# Side-chain swaps in an antibody against ComFB

The target was the late competence development protein ComFB.

Target sequence: MVTLKNYMEEVVFNLIDSVLNDIDMCKCELCIKDIAALALNSLPPKYIVSEKGELYSKVNSLRSQFEVDVISAITKAAVLVKKTPRHK

Starting antibody Fv, numbered sequentially along each chain: VH: QVQLQETGGGLVQPGGSMKISCVTSGFTSKLTVTSWVRQSPGKGLEWVAEIRSIGKISTTYYAPSVKGRFTVSRDDSQNMVYLQMNNLRAEDTGIYYCAQFDFPEGDELYWGQGTTVTVSS VL: DIVLTQTPLTLPVSPGQRATISCRASQSLDYFGTNYLNWYQQKPGQPPKLLVHAASKLASGVPARFSGSGSGTDFTLTIHPVEPEDFATYYCQQLLEYPLTFGGGTKLEIK

A model of the two together, with the target as the first chain:
Amino acid sequence: MVTLKNYMEEVVFNLIDSVLNDIDMCKCELCIKDIAALALNSLPPKYIVSEKGELYSKVNSLRSQFEVDVISAITKAAVLVKKTPRHK
Amino acid sequence: QVQLQETGGGLVQPGGSMKISCVTSGFTSKLTVTSWVRQSPGKGLEWVAEIRSIGKISTTYYAPSVKGRFTVSRDDSQNMVYLQMNNLRAEDTGIYYCAQFDFPEGDELYWGQGTTVTVSS
Amino acid sequence: DIVLTQTPLTLPVSPGQRATISCRASQSLDYFGTNYLNWYQQKPGQPPKLLVHAASKLASGVPARFSGSGSGTDFTLTIHPVEPEDFATYYCQQLLEYPLTFGGGTKLEIK
């Protein structure tokens, strides 16, 4: 099976819960998805094509600043959503 | 205001041990990425170690020149990052800086003023 | 380990002139279109100061006379025009993969 994925989505969703654990804000599904959408829209997409269902996220990457950039994008998005949540 | 200050440097004999500290204050986030960078006399900068604390999980990384001899750790209750240095060698001599990334901005890196470690007989 | 080679080791310039400092990496620093290369300025007795991140993005508060360029393995820091306060040592650092190695430095000196 050949799949096209934006690897940045996997990275954001793998980190978002850990990042938000340290931030006092609403963590309902709408707020989390708003944060993820804002973060993804501020990050360059990383489209990959994989075969036989392999996921790029299985690679143990020591990409130092790449992870920091993603965490920063999530944190900035969280600040914005915290100011103006769409549910309350 | 964001501040970092290294402490604990001094003179130590080859083969000895020393623990240096980085006190951090004024950072707005509990998410931390802190690095140790050293600079020997007449030489450039060398990245030594890093600790990442995300979601109460700490991950550590080391330069090959210090792996197995140095240990980086963090005390969240005191906003302290430590570098335990064992089996010290003359080439470990230098000024040790801590540097910490500031969230949420993501593009600011703050440095301490450094502490001097001298490994000599 | 990724080796960074800076040239020249010493760069004499006069104020008002252009300074160009090179950093060459032993392997590409590109990861999905982002080049993980920082530039730092260091004056005697002070810690390093971040000037440029991601090869070309100026850090907050850095004057526009500083610019970073390049991609892959070849990177350049340009200072134009050079001001008296710019005489310092400049370092590149790769942040693609551990260990996060530095270049050997370039000392910008008054001519």

All structures and binding outcomes here were predicted by a model rather than measured.

## Light-chain F32Y

Light-chain F32, in CDR-L1, lay against target K46 and I48, its backbone hydrogen-bonded to K46. Modeling suggested that, upon F32Y, the binder lost affinity. Tyrosine held on to K46 but left I48, and neighboring light-chain Y31 lost its backbone bond to K46. The added hydroxyl may have unsettled the loop, outweighing new polar contacts from CDR-H3.

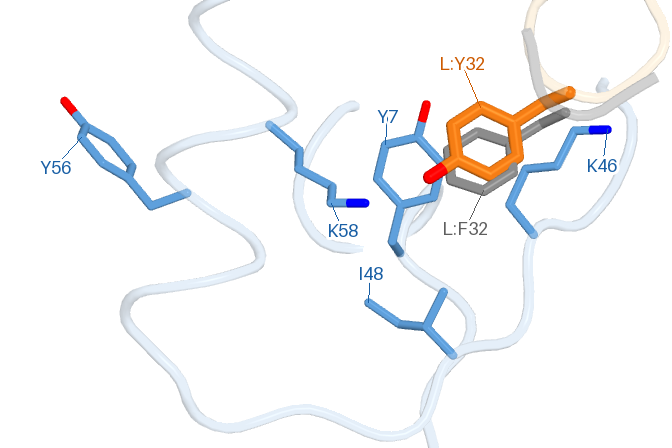
Light-chain F32Y near target K46 and I48, with the old side chain gray, the new one orange and target residues blue. Throughout, dashed lines are the polar contacts of just the one model drawn; the discussion ignores those that don't recur across predictions.

## Light-chain Y98F

Light-chain Y98, in CDR-L3, touched target L62 and S64 and hydrogen-bonded to S64. The modeled interface after Y98F was plausibly more stable, and this variant became the running best. F98 still rested on S64, without that hydrogen bond or the packing against L62. Perhaps the bond had not repaid the cost of stripping water from the hydroxyl.

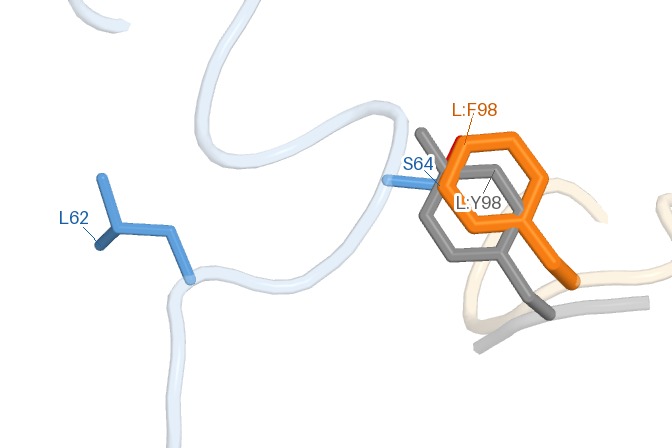
Light-chain Y98F with target L62 and S64.

## Heavy-chain L31Y

Heavy-chain L31, in CDR-H1, contacted target V19, D22 and I23. If L31Y was made, the prediction went, the binder would bind worse, so leucine stayed. Tyrosine reached target E67 with a hydrogen bond and leaned on I71, while heavy-chain I54 and F103 both lost I71. The larger ring probably displaced useful neighbors.

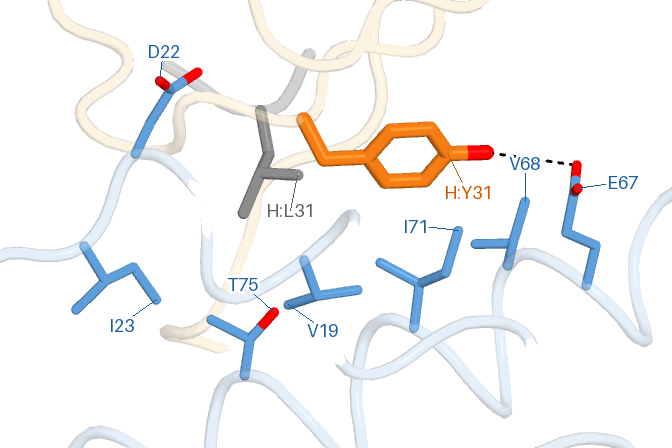
Heavy-chain L31Y among target V19, D22, I23, E67 and I71.

## Heavy-chain P104I

Consider P104I, which replaced a CDR-H3 proline lying against target T75 and V79. It tended to improve predicted binding and joined Y98F in the running best. Isoleucine only grazed T75, and heavy-chain F101 lost target V68, so the contacts did not explain the gain. Removing proline's backbone constraint may have let the loop settle more comfortably.

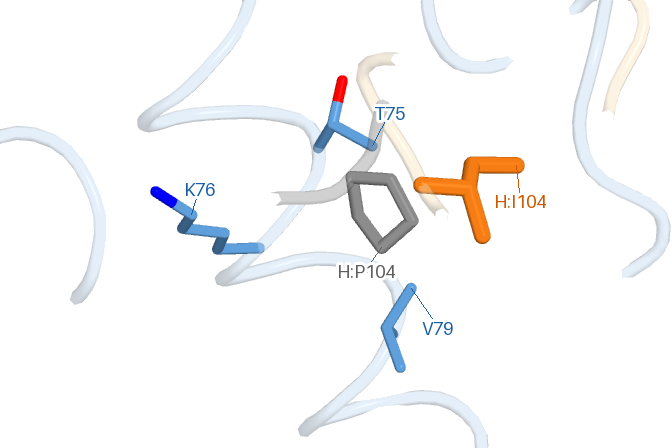
Heavy-chain P104I beside target T75, K76 and V79.

## Light-chain Y31F

Light-chain Y31, in CDR-L1, rested on target R63 and F66. Modeling suggested that, upon Y31F, the binder retained about the same affinity, and the swap was not kept. Phenylalanine met the same partners, while heavy-chain I104 picked up target I23 and T75. The hydroxyl at light-chain position 31 seemed dispensable.

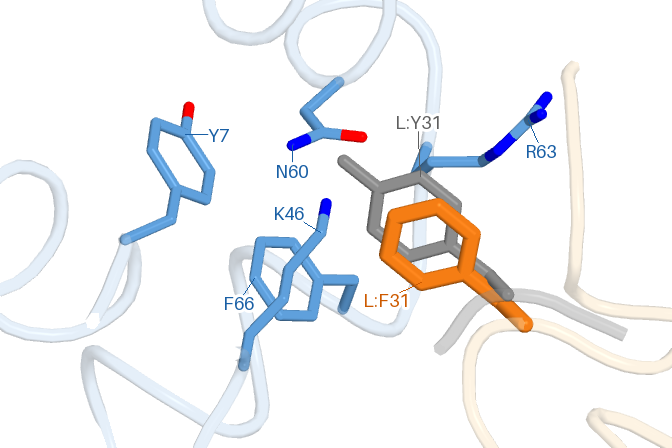
Light-chain Y31F with target R63 and F66.

## Heavy-chain V33T

Heavy-chain V33, in CDR-H1, just brushed target V68. The predicted interface after V33T was plausibly less stable, leaving the running best unchanged. Threonine made no lasting target contact, and light-chain F32 lost target Y7. Threonine resembles valine in shape, but its hydroxyl was probably a poor match for nonpolar V68.

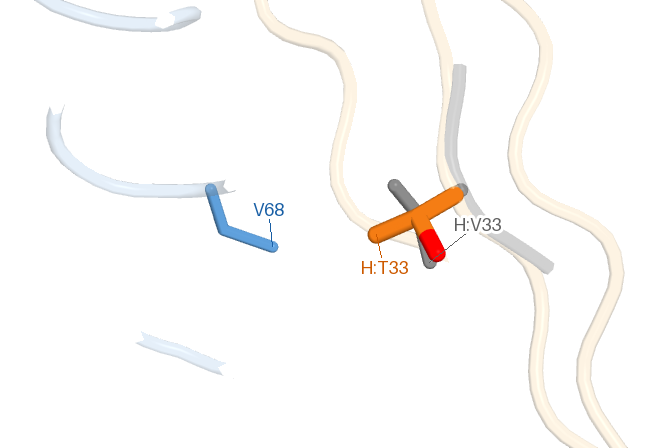
Heavy-chain V33T opposite target V68.

## Light-chain F98L

Light-chain F98 sat against target S64. With F98L, the binder was expected to bind worse than the running best, so phenylalanine remained. Leucine still touched S64, though light-chain F32 again lost target Y7. Together with Y98F, this suggested that the site preferred a flat, nonpolar ring, and that hydrophobicity alone was not enough.

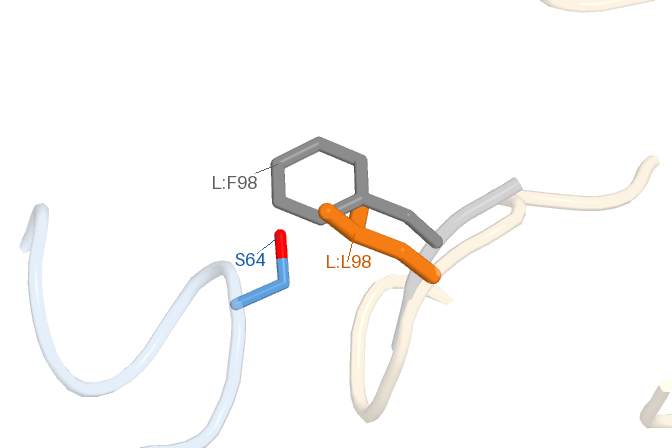
Light-chain F98L against target S64.

## Heavy-chain L31R+K56E and light-chain Y31T+Y36K

Heavy-chain L31 now touched target D22 and T75, and the backbone of heavy-chain K56, in CDR-H2, hydrogen-bonded to D22. In CDR-L1, light-chain Y31 lay on target R63 and F66, and Y36 on Q65 and F66. Consider all four swaps together: they worsened predicted binding greatly and were discarded.

The model could not place this variant on the target with confidence, so its contacts were unknown. Putting glutamate near acidic D22 or removing both rings from F66 could have hurt, but no swap could be singled out.

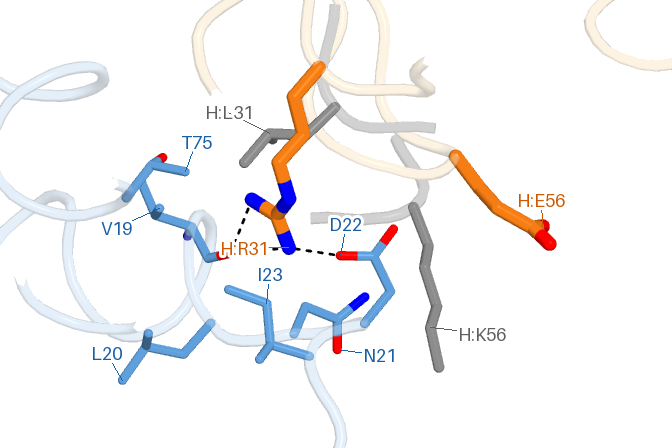
Heavy-chain L31R+K56E near target D22, I23 and T75.

## Heavy-chain F103L

Heavy-chain F103, in CDR-H3, spanned V68, I71, S72 and T75 along a target helix. Modeling suggested that, upon F103L, the binder lost a great deal of affinity, and the swap was dropped. Leucine reached only S72, and CDR-H2 lost contacts with target S18 and D22. The smaller side chain apparently could not cover the helix face as the ring had.

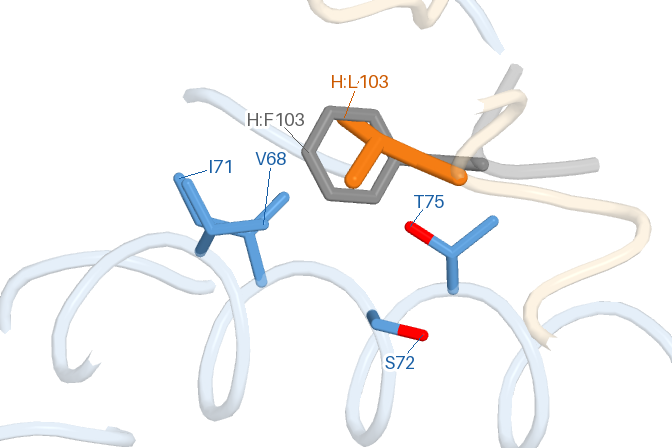
Heavy-chain F103L with target V68, I71, S72 and T75.

## Heavy-chain K30S+V33I and light-chain L95T+L96V

In CDR-H1, heavy-chain K30 had no persistent partner and V33 skimmed target V68. In CDR-L3, light-chain L95 and L96 formed backbone-to-backbone hydrogen bonds with target Q65 and S64, respectively, and L95 also nestled against Q65. The modeled interface after these four swaps was plausibly more stable, and all entered the running best.

Heavy-chain S30 hydrogen-bonded to target D22, and I33 settled onto V68. Heavy-chain L31 gained target I71, and I104 gained I23. Light-chain T95 and V96 preserved the earlier contacts, as backbone bonding can allow. The new polar bond and fuller packing may both have helped, although no swap was tested alone.

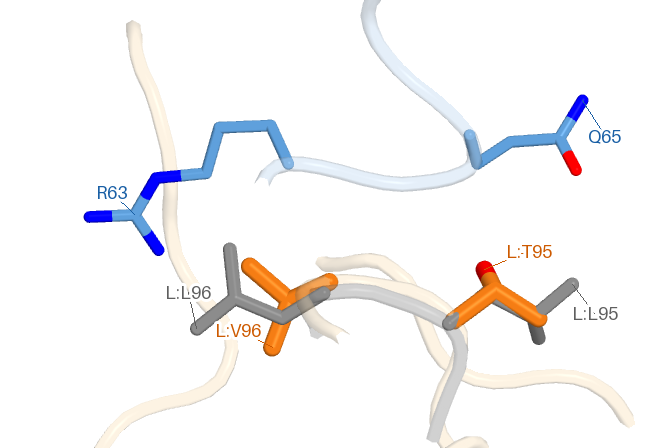
Light-chain L95T+L96V near target R63 and Q65.

## Light-chain F32E

Light-chain F32 now contacted target Y7, K46 and F66. If F32E was made, the binder was predicted to bind worse, so the running best stood. Glutamate kept those neighbors and added salt bridges to target K46 and K58. Exposed salt bridges often yield little once desolvation is paid for. As with F32Y, a more polar side chain seemed less suitable than phenylalanine.

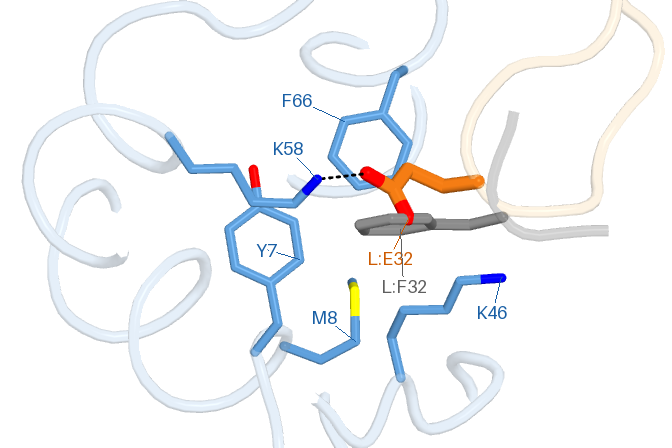
Light-chain F32E among target Y7, K46, K58 and F66.

## Heavy-chain G55P

Consider G55P, at a CDR-H2 glycine whose backbone hydrogen-bonded to target S18, N21 and D22. It tended to weaken predicted binding and was set aside. Proline merely leaned on S18, those bonds vanished, and heavy-chain S30 lost its bond to D22. Proline lacks an amide hydrogen and restricts the backbone, which likely disrupted this close fit.

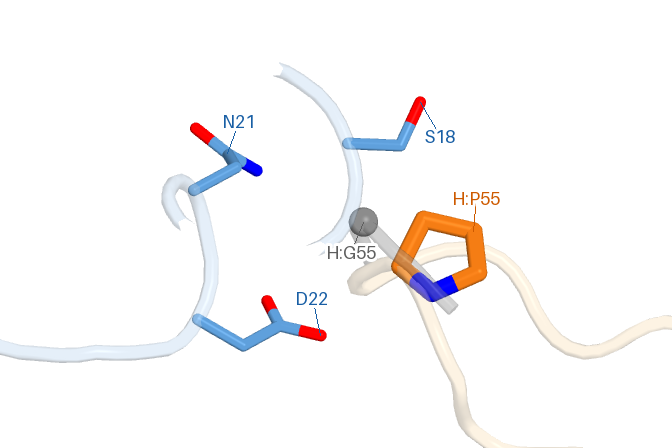
Heavy-chain G55P with target S18, N21 and D22.

## Heavy-chain F103I

Heavy-chain F103 still covered target V68, I71, S72 and T75. Modeling suggested that, upon F103I, affinity fell sharply, so the ring was retained. Isoleucine touched I71 and S72 and gained a backbone bond to S72, but missed V68 and T75. Heavy-chain L31 also lost target D22 and I71. Like F103L, this pointed to a need for phenylalanine's breadth.

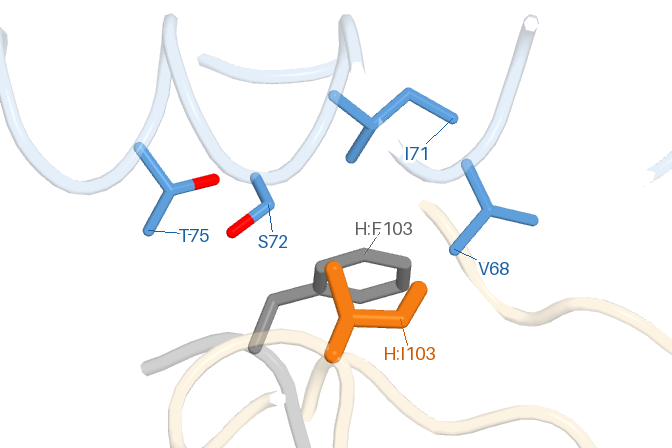
Heavy-chain F103I beside target V68, I71, S72 and T75.

## Heavy-chain G55H

Heavy-chain G55 engaged target S18, N21 and D22 entirely through its backbone. The computed interface after G55H was plausibly less stable, and glycine stayed. Histidine lay against S18 and N21 and hydrogen-bonded to N21 and D22, but the backbone bond to S18 was gone. Both replacements lost that bond, suggesting that glycine's small size or flexibility allowed the best approach.

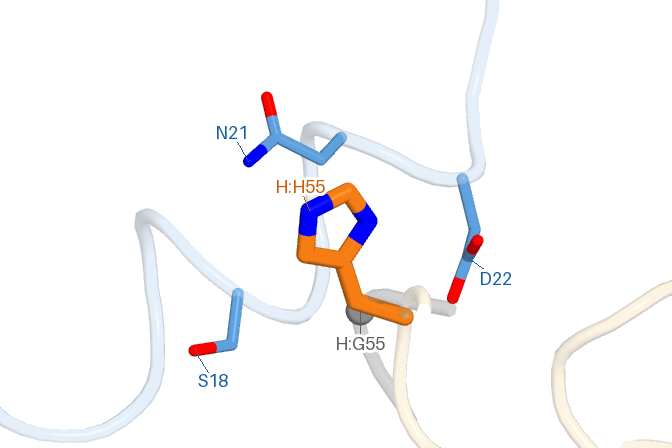
Heavy-chain G55H near target S18, N21 and D22.

## Heavy-chain I33M

Heavy-chain I33 pressed against target V68. With I33M, the binder was expected to bind worse, and the swap was not adopted. Methionine still reached V68, but heavy-chain L31 lost target I71 and light-chain Y36 lost a hydrogen bond to target D69, while other packing appeared. Taken with V33T, this suggested a preference for a compact, branched, nonpolar side chain.

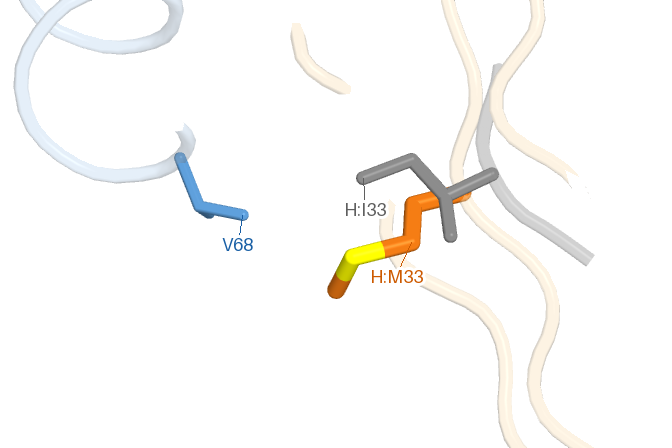
Heavy-chain I33M against target V68.

## The final design

The best design overall carried heavy-chain K30S+V33I+P104I and light-chain L95T+L96V+Y98F. It was predicted to bind far better than the starting antibody, with a confidently modeled interface.

Final sequence: VH: QVQLQETGGGLVQPGGSMKISCVTSGFTSSLTITSWVRQSPGKGLEWVAEIRSIGKISTTYYAPSVKGRFTVSRDDSQNMVYLQMNNLRAEDTGIYYCAQFDFIEGDELYWGQGTTVTVSS VL: DIVLTQTPLTLPVSPGQRATISCRASQSLDYFGTNYLNWYQQKPGQPPKLLVHAASKLASGVPARFSGSGSGTDFTLTIHPVEPEDFATYYCQQTVEFPLTFGGGTKLEIK

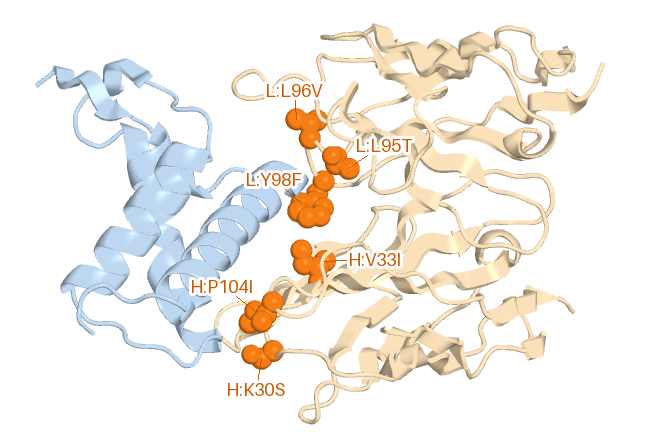
The whole final complex, with the target pale blue, the binder pale orange and side chains that differ from the start as orange spheres.

## What ComFB wanted from a binder

The predictions favored nonpolar coverage of the target helix from V68 to T75, above all by phenylalanine at heavy-chain 103. Beside it, they favored leucine at heavy-chain 31, valine or isoleucine at 33, and isoleucine over proline at 104. Target S18, N21 and D22 were best met by the backbone of glycine at heavy-chain 55, with serine at 30 a possible help.

Around target Y7, K46 and L62 to F66, the predictions favored phenylalanine at light-chain 32 and 98, and either tyrosine or phenylalanine at 31. The final model also retained light-chain Y36 on target Q65 and F66, backbone bonds from light-chain 95 and 96, and salt bridges from heavy-chain R52 to target E67 and light-chain E97 to target R63, though these were not tested individually.

The predictions argued against trading the rings at heavy-chain 103 and light-chain 98 for aliphatic side chains, replacing heavy-chain G55, crowding heavy-chain 31, or adding polarity at heavy-chain 33 and light-chain 32. New hydrogen bonds and salt bridges did not by themselves ensure better predicted binding.